Interviewer: The target is a DUF1318 domain-containing protein from a hydrothermal vent metagenome: MKAYKLLQPLIFTIFLMFTSLNVQAMTLTEAKEQLATYKVQGKVGEKVNGFLTVIQDRKATRNLVKLINQERLKHYQKIALHNQLTLQEVEDLAGKKVAEKAKKGHYIQQNGQWVKK

The starting nanobody is: EVQLQASGGGLVQPGGSLRLSCAASGITDDILIMSWYRQAPGKQREVVATIPVSGGKNYQDSVEGRFTISRDMAKNTVYLQMNSLKPEDTAVYFCNAADFDFDEAEYWGQGTQVTVSS

Predicted complex (target, then binder):
């Protein structure tokens, strides 16, 4: 049945394209909206240098961390340039601020170890 | 969001002093750095002094030793003490806050005029 075999490859191709469209890369806006939930669920943690890290390794979590960290880096670089500070100084300030603001259930880094608040 | 209210400008003779104030209100918990900028006529806005929440202070070379930035954490207010003022210090002075949040990266106060003239 030649038509049935042709239909199977086409259906599989369409399904892959459709699932790609349905699971397309997370936008920055979506990442910002989901960040609080990801922190409460223990999917991501806050490093002492003001960047996120992946705690529960999933593709969606890696994408969120990548998007947020890219925007954080741009922001830290802008602050450093405008205020005549080093990037490291700004990263350290941000890391301390995020640790101070961490809520119950969030993972933060203390003395090289992950601590759940 | 953060709102900044700058004040304390005026007319002063060379060698005089002024103290600028910048009060921060609103959601100030995310502020990392507060700074003073100035813009002279026909020039680009430039940073004059910076105070991170860590307390370190940075100054533009032309004002170091004459200007002092300080912070009153209880009042959420940053000051610029300007001593030994020179005509080249004449500018509109702006307060700036840089915070942790990407969407509202920087906040600006309205300018306050400083004029140093005989």

Where do they meet?

Designer: On a mostly helical surface. Nanobody Leu32, Ile33, Pro52 and Phe100 cover a hydrophobic stretch that includes target Ile79, Leu85, Leu93, Ala94 and Val98. Nanobody Ser35 and Thr50 hydrogen-bond to target Asn83, while aspartates pair with target Lys32 and Lys101. Numbering is sequential along each chain, without an antibody scheme. Every structure here, and every gain, loss or tie, is computed rather than measured.

Interviewer: The first replacement in the nanobody is Asp99→Thr, in CDR3, where the backbone hydrogen-bonds to target His75. Where does it land relative to the start?

Designer: Above it in the predictions, so it becomes the current lead. The backbone bond persists, and the contacts don't explain the gain.

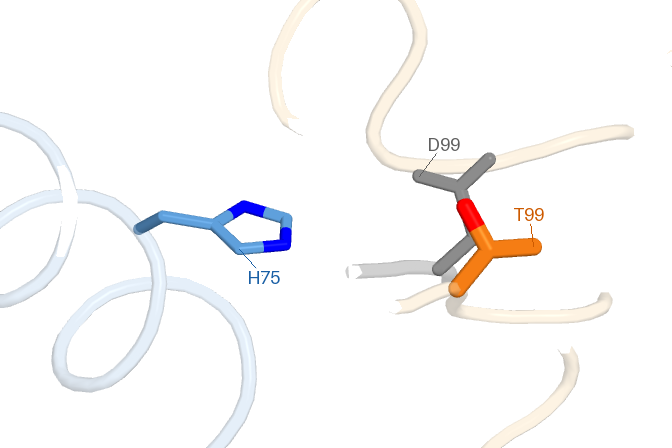
Asp99→Thr beside target His75, with the old side chain gray, the new one orange and target residues blue. The close-ups each come from a single predicted structure, whose polar contacts are dashed; the text counts only contacts that most of the models share.

Interviewer: Ser35 in CDR1 hydrogen-bonds to target Asn83. Would Ser35→Leu hurt the nanobody's grip?

Designer: Yes, predicted binding weakens sharply, so serine stays. No reliable binding arrangement emerges. Leucine lacks the hydroxyl and probably crowds this polar spot.

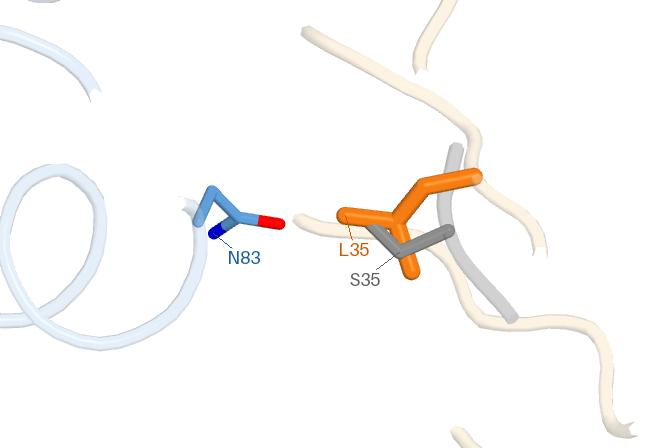
Ser35→Leu beside target Asn83.

Interviewer: Asp29 in CDR1 makes a backbone hydrogen bond to target Lys97. Does Asp29→Asn bind less or more avidly than the current lead?

Designer: About as avidly, by prediction, and it isn't kept. The bond survives, presumably because it doesn't need the side chain's charge.

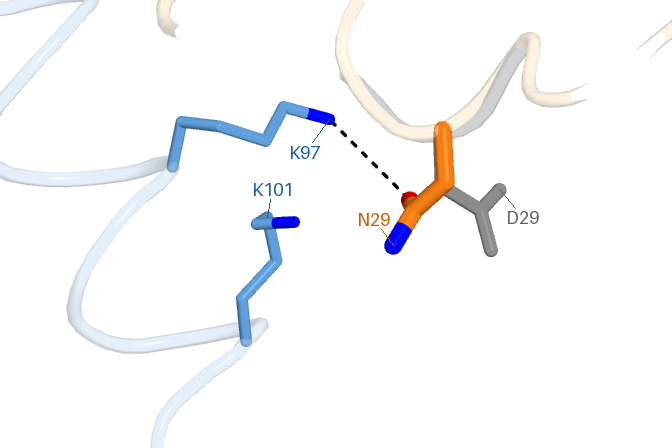
Asp29→Asn with target Lys97 and Lys101.

Interviewer: Ala105 in CDR3 rests against target His75. Where does Ala105→Tyr land?

Designer: On par with the current lead, as modelled, so alanine remains. The ring reaches target His75, Lys78, Ile79 and His82, but the wider contact brings no evident benefit.

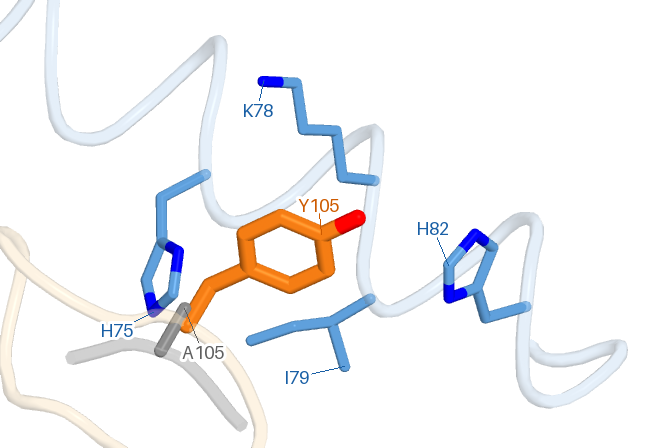
Ala105→Tyr with target His75, Lys78, Ile79 and His82.

Interviewer: Asp103 in CDR3 forms a salt bridge with target Lys32. Would Asp103→Glu loosen the hold?

Designer: No, binding is expected to hold steady, and the lead is unchanged. The longer glutamate only grazes that lysine, suggesting the bridge contributes little.

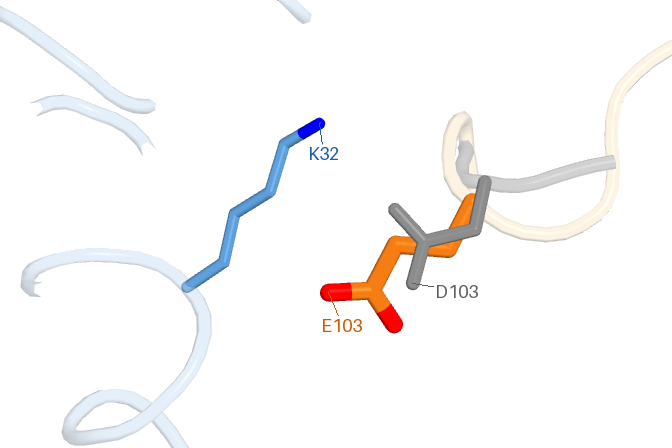
Asp103→Glu near target Lys32.

Interviewer: Ile33 in CDR1 nestles against target Asn83, Leu85 and Leu93. Is binding weaker or stronger with Ile33→Tyr?

Designer: Far weaker in the predictions, so isoleucine stays. The complex is too uncertain to read contacts from. A large ring with a polar tip may not fit where a compact, branched side chain meets the target's leucines.

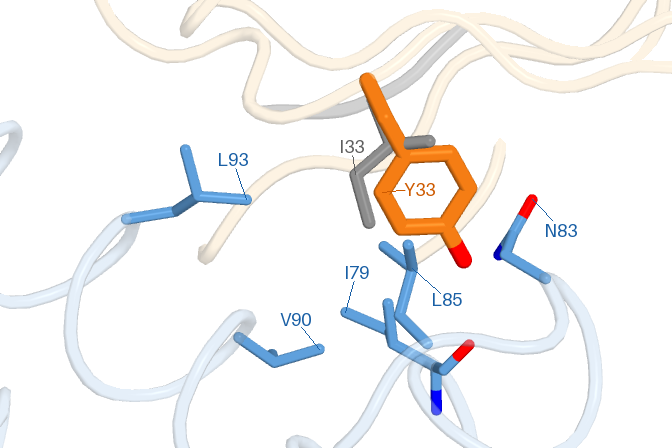
Ile33→Tyr laid onto the earlier design's pose, with target Ile79, Asn83, Leu85, Val90 and Leu93.

Interviewer: This round returns to Ser35 and its hydrogen bond to target Asn83. Where does Ser35→Ile stand against the current lead?

Designer: Far below it, as computed, and it is dropped. Again there is no trustworthy placement. Both bulky hydrophobic replacements fail, which suggests a need for smallness, a hydroxyl, or both.

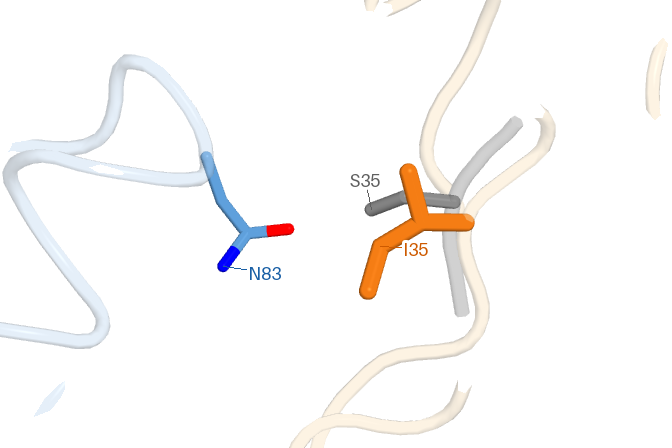
Ser35→Ile beside target Asn83.

Interviewer: Phe100 in CDR3 lies on target Ala94 and Val98. Would Phe100→Leu hurt the grip?

Designer: No, predicted binding improves greatly, making this the current lead. Leucine keeps both contacts and adds target Lys97, while nanobody Ala105 now meets target Lys78. The smaller side chain may settle more easily against the helix and the lysine's hydrocarbon stem.

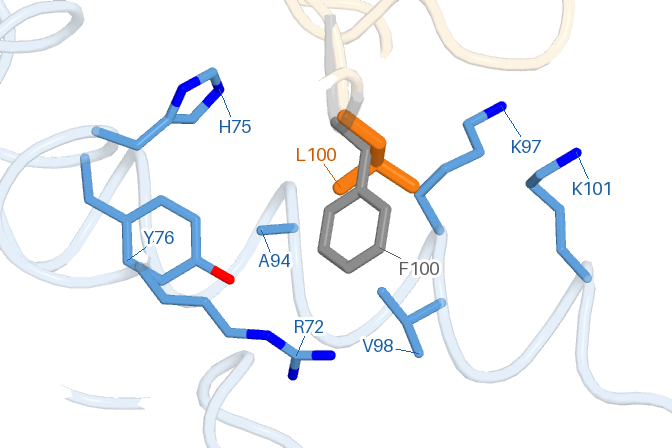
Phe100→Leu among target residues including Ala94, Lys97 and Val98.

Interviewer: With Ala105 now against target Lys78, does Ala105→Asn bind less or more avidly?

Designer: Less avidly, by prediction, so it is set aside. Asparagine hydrogen-bonds to target His75 and Lys78, but nanobody Asp29 loses a salt bridge to target Lys101, and nanobody Glu106 its packing against target His82. The new bonds may not repay those losses and the cost of shedding water.

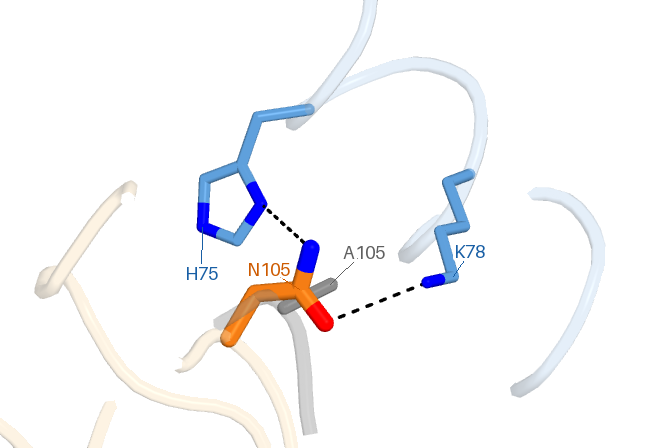
Ala105→Asn with target His75 and Lys78.

Interviewer: Val53 in CDR2 only brushes target Leu93. Where does Val53→Ser land?

Designer: Level with the current lead in the predictions, and valine stays. Serine makes equally faint contact, so this position seems peripheral.

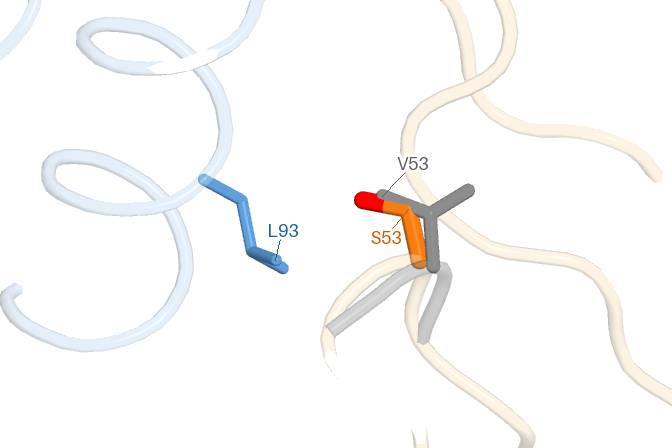
Val53→Ser near target Leu93.

Interviewer: Next is Ile33→His/Asn96→Tyr. Ile33 sits against target Leu85 and Leu93, and Asn96 in CDR3 hardly reaches target Asn83. Would the pair weaken binding?

Designer: Yes, severely, as modelled, and neither is kept. No dependable complex emerges. Losing isoleucine's hydrophobic fit would match the earlier tyrosine result at 33, but either replacement could be responsible.

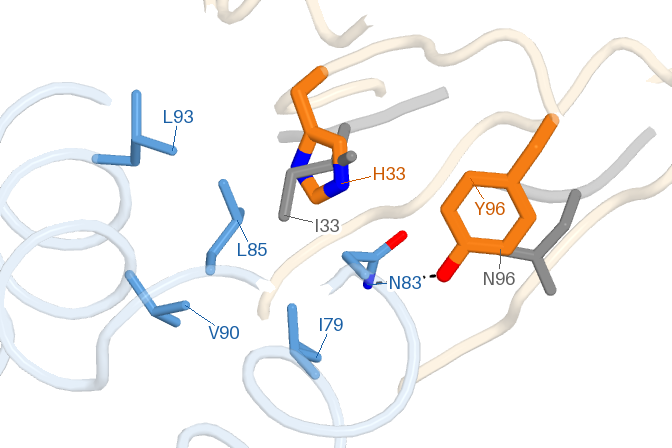
Ile33→His/Asn96→Tyr with target Ile79, Asn83, Leu85, Val90 and Leu93.

Interviewer: Leu100 touches target Ala94, Lys97 and Val98, while Glu104 in CDR3 skims target His75. Does Leu100→Tyr/Glu104→Ile bind less or more tightly?

Designer: Much less tightly, by prediction, so the lead stands. Tyrosine keeps leucine's contacts and hydrogen-bonds to target Arg72. Isoleucine meets target Tyr76 and Ile79, with a backbone bond to target His75. Nanobody Thr50 gains contacts too, but its Phe102, Ala105 and Glu106 each lose some packing, so CDR3 may be shifting unfavorably.

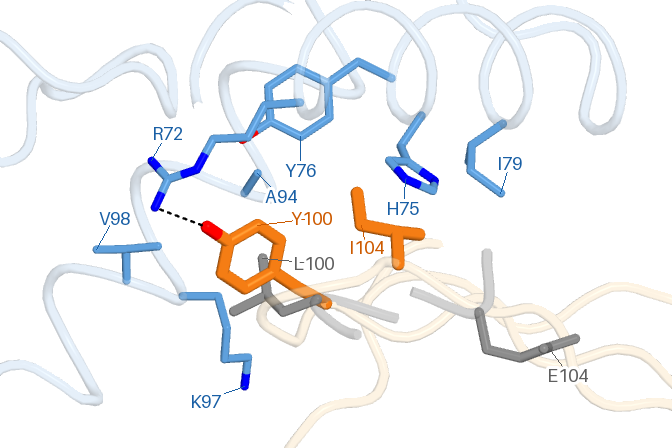
Leu100→Tyr/Glu104→Ile with target residues including Arg72, His75, Tyr76 and Ile79.

Interviewer: Asn58 in CDR2 grazes target Leu85, and Leu100 still lies on target Ala94, Lys97 and Val98. Where does Asn58→Lys/Leu100→Tyr land?

Designer: Above the current lead, as computed, and both carry forward. Lys58 lies along target Leu85 and forms a salt bridge with target Glu89, while Tyr100 adds target Lys101 to leucine's contacts. Other contacts shift both ways. Lysine's hydrocarbon stem and charged tip plausibly suit a leucine beside an acid, though this round isolates neither replacement.

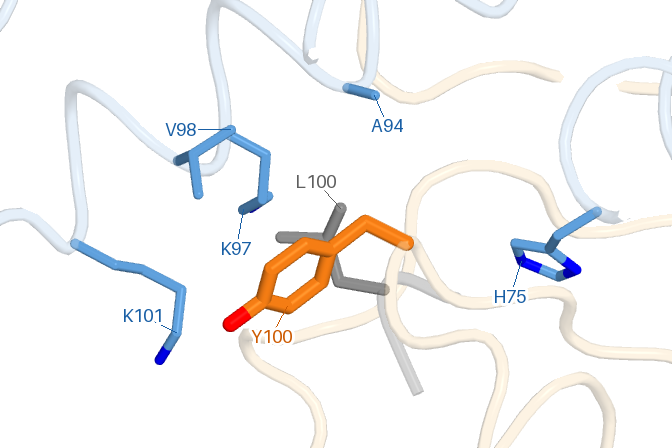
Leu100→Tyr with target His75, Ala94, Lys97, Val98 and Lys101.

Interviewer: Thr50 in CDR2 bonds to the backbone of target Asn83 and touches target Leu85. Phe102 in CDR3 contacts target Lys32, Ile68, Glu71, Arg72 and His75. Would Thr50→Leu/Phe102→Gln hurt the grip?

Designer: No, it is expected to hold steady, though the pair isn't adopted. Leu50 rests on target Asn83 and Leu85 without the hydrogen bond, and Gln102 merely brushes target His75. New framework packing, from nanobody Tyr37 and Val47, may offset the losses, or the phenylalanine may matter less than it appears.

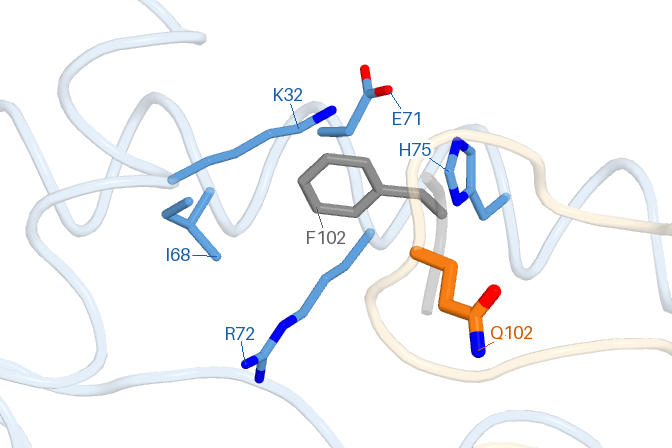
Phe102→Gln with target Lys32, Ile68, Glu71, Arg72 and His75.

Interviewer: Asp101 in CDR3 scarcely meets target His75. Does Asp101→Ser bind less or more avidly?

Designer: Far less avidly in the predictions, so aspartate stays. Serine's contact is just as slight, leaving the drop unexplained by the interface.

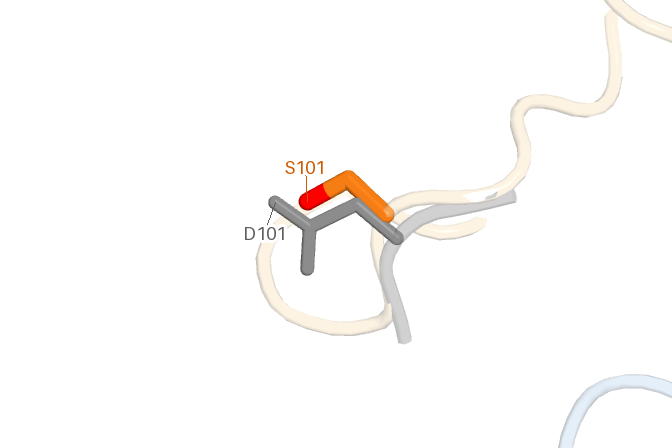
Asp101→Ser, with no target residue close enough to draw.

Interviewer: Tyr100 covers target Ala94, Lys97, Val98 and Lys101, and Asp101 skims target His75. Where does Tyr100→Leu/Asp101→Ser land?

Designer: Below the current lead, as modelled, and it isn't kept. Leucine gives up target Lys101, and serine still hardly reaches the target. The loss is milder than with serine alone, so tyrosine isn't clearly superior to leucine at 100.

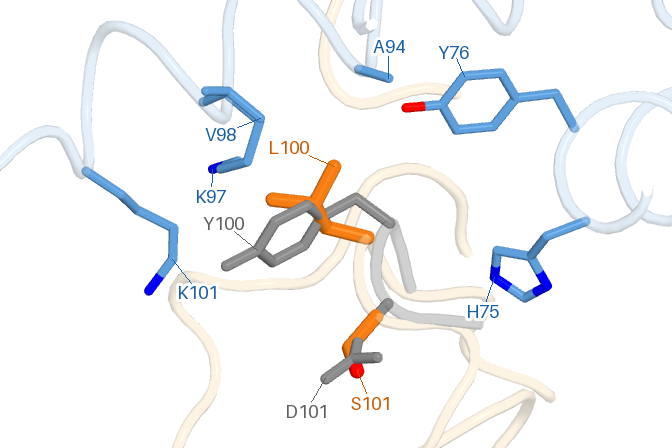
Tyr100→Leu/Asp101→Ser with target residues including His75, Ala94, Lys97, Val98 and Lys101.

Interviewer: Asp101 has that faint contact with target His75, and Glu106 in CDR3 one with target Lys78. Would Asp101→Ser/Glu106→Asp loosen the hold?

Designer: No, predicted binding is about the same, and the lead is unchanged. Ser101 now makes a backbone hydrogen bond to target His75, Asp106 stays marginal, and nanobody Thr50 loses its bond to target Asn83. The shorter acid seems to offset serine's cost, perhaps by letting the loop settle differently.

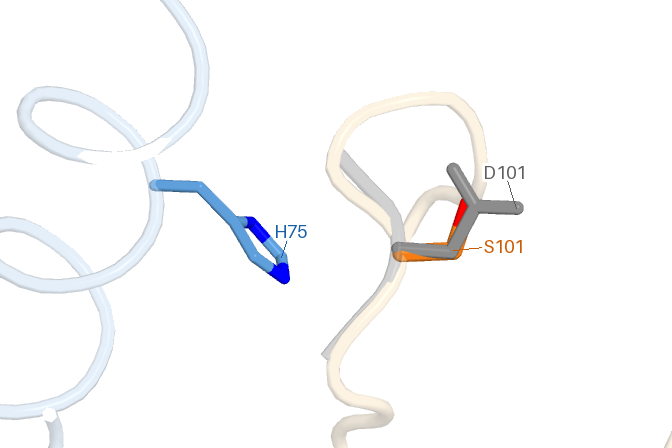
Asp101→Ser beside target His75.

Interviewer: Which design comes out best overall?

Designer: The one carrying Asn58→Lys/Asp99→Thr/Phe100→Tyr, with position 100 reached by way of leucine. It is predicted to be far better than the start, with a confidently modelled interface: EVQLQASGGGLVQPGGSLRLSCAASGITDDILIMSWYRQAPGKQREVVATIPVSGGKKYQDSVEGRFTISRDMAKNTVYLQMNSLKPEDTAVYFCNAATYDFDEAEYWGQGTQVTVSS

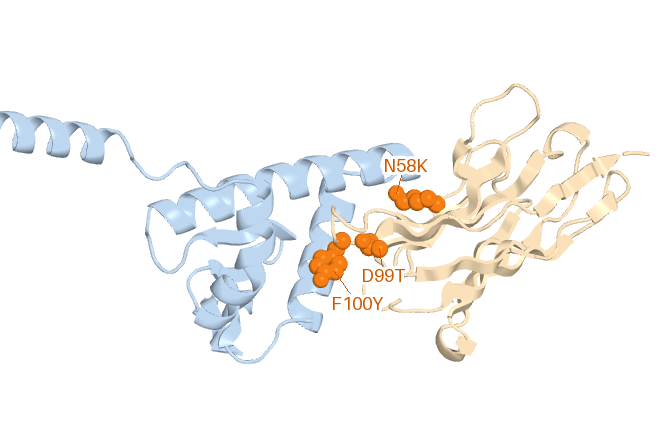
The whole final complex, target pale blue and nanobody pale orange, with side chains that differ from the start as orange spheres.

Interviewer: What does this target want from a binder?

Designer: The predictions favor a compact hydrophobic side chain at nanobody position 33, against target Leu85 and Leu93, and a small hydrogen-bonding one at 35, facing target Asn83. At 100 they favor leucine, or tyrosine in the company of Lys58, over target Ala94, Lys97 and Val98. That lysine can pair with target Glu89. They also prefer threonine at 99 and, unless Glu106 is shortened, aspartate over serine at 101, for reasons the contacts don't reveal.

They argue against bulky hydrophobic residues at 35, rings at 33, asparagine at 105 and the pairing of Tyr100 with Ile104. Positions 29, 53 and 103 tolerate the replacements tried, and extra contacts alone don't ensure better predicted binding.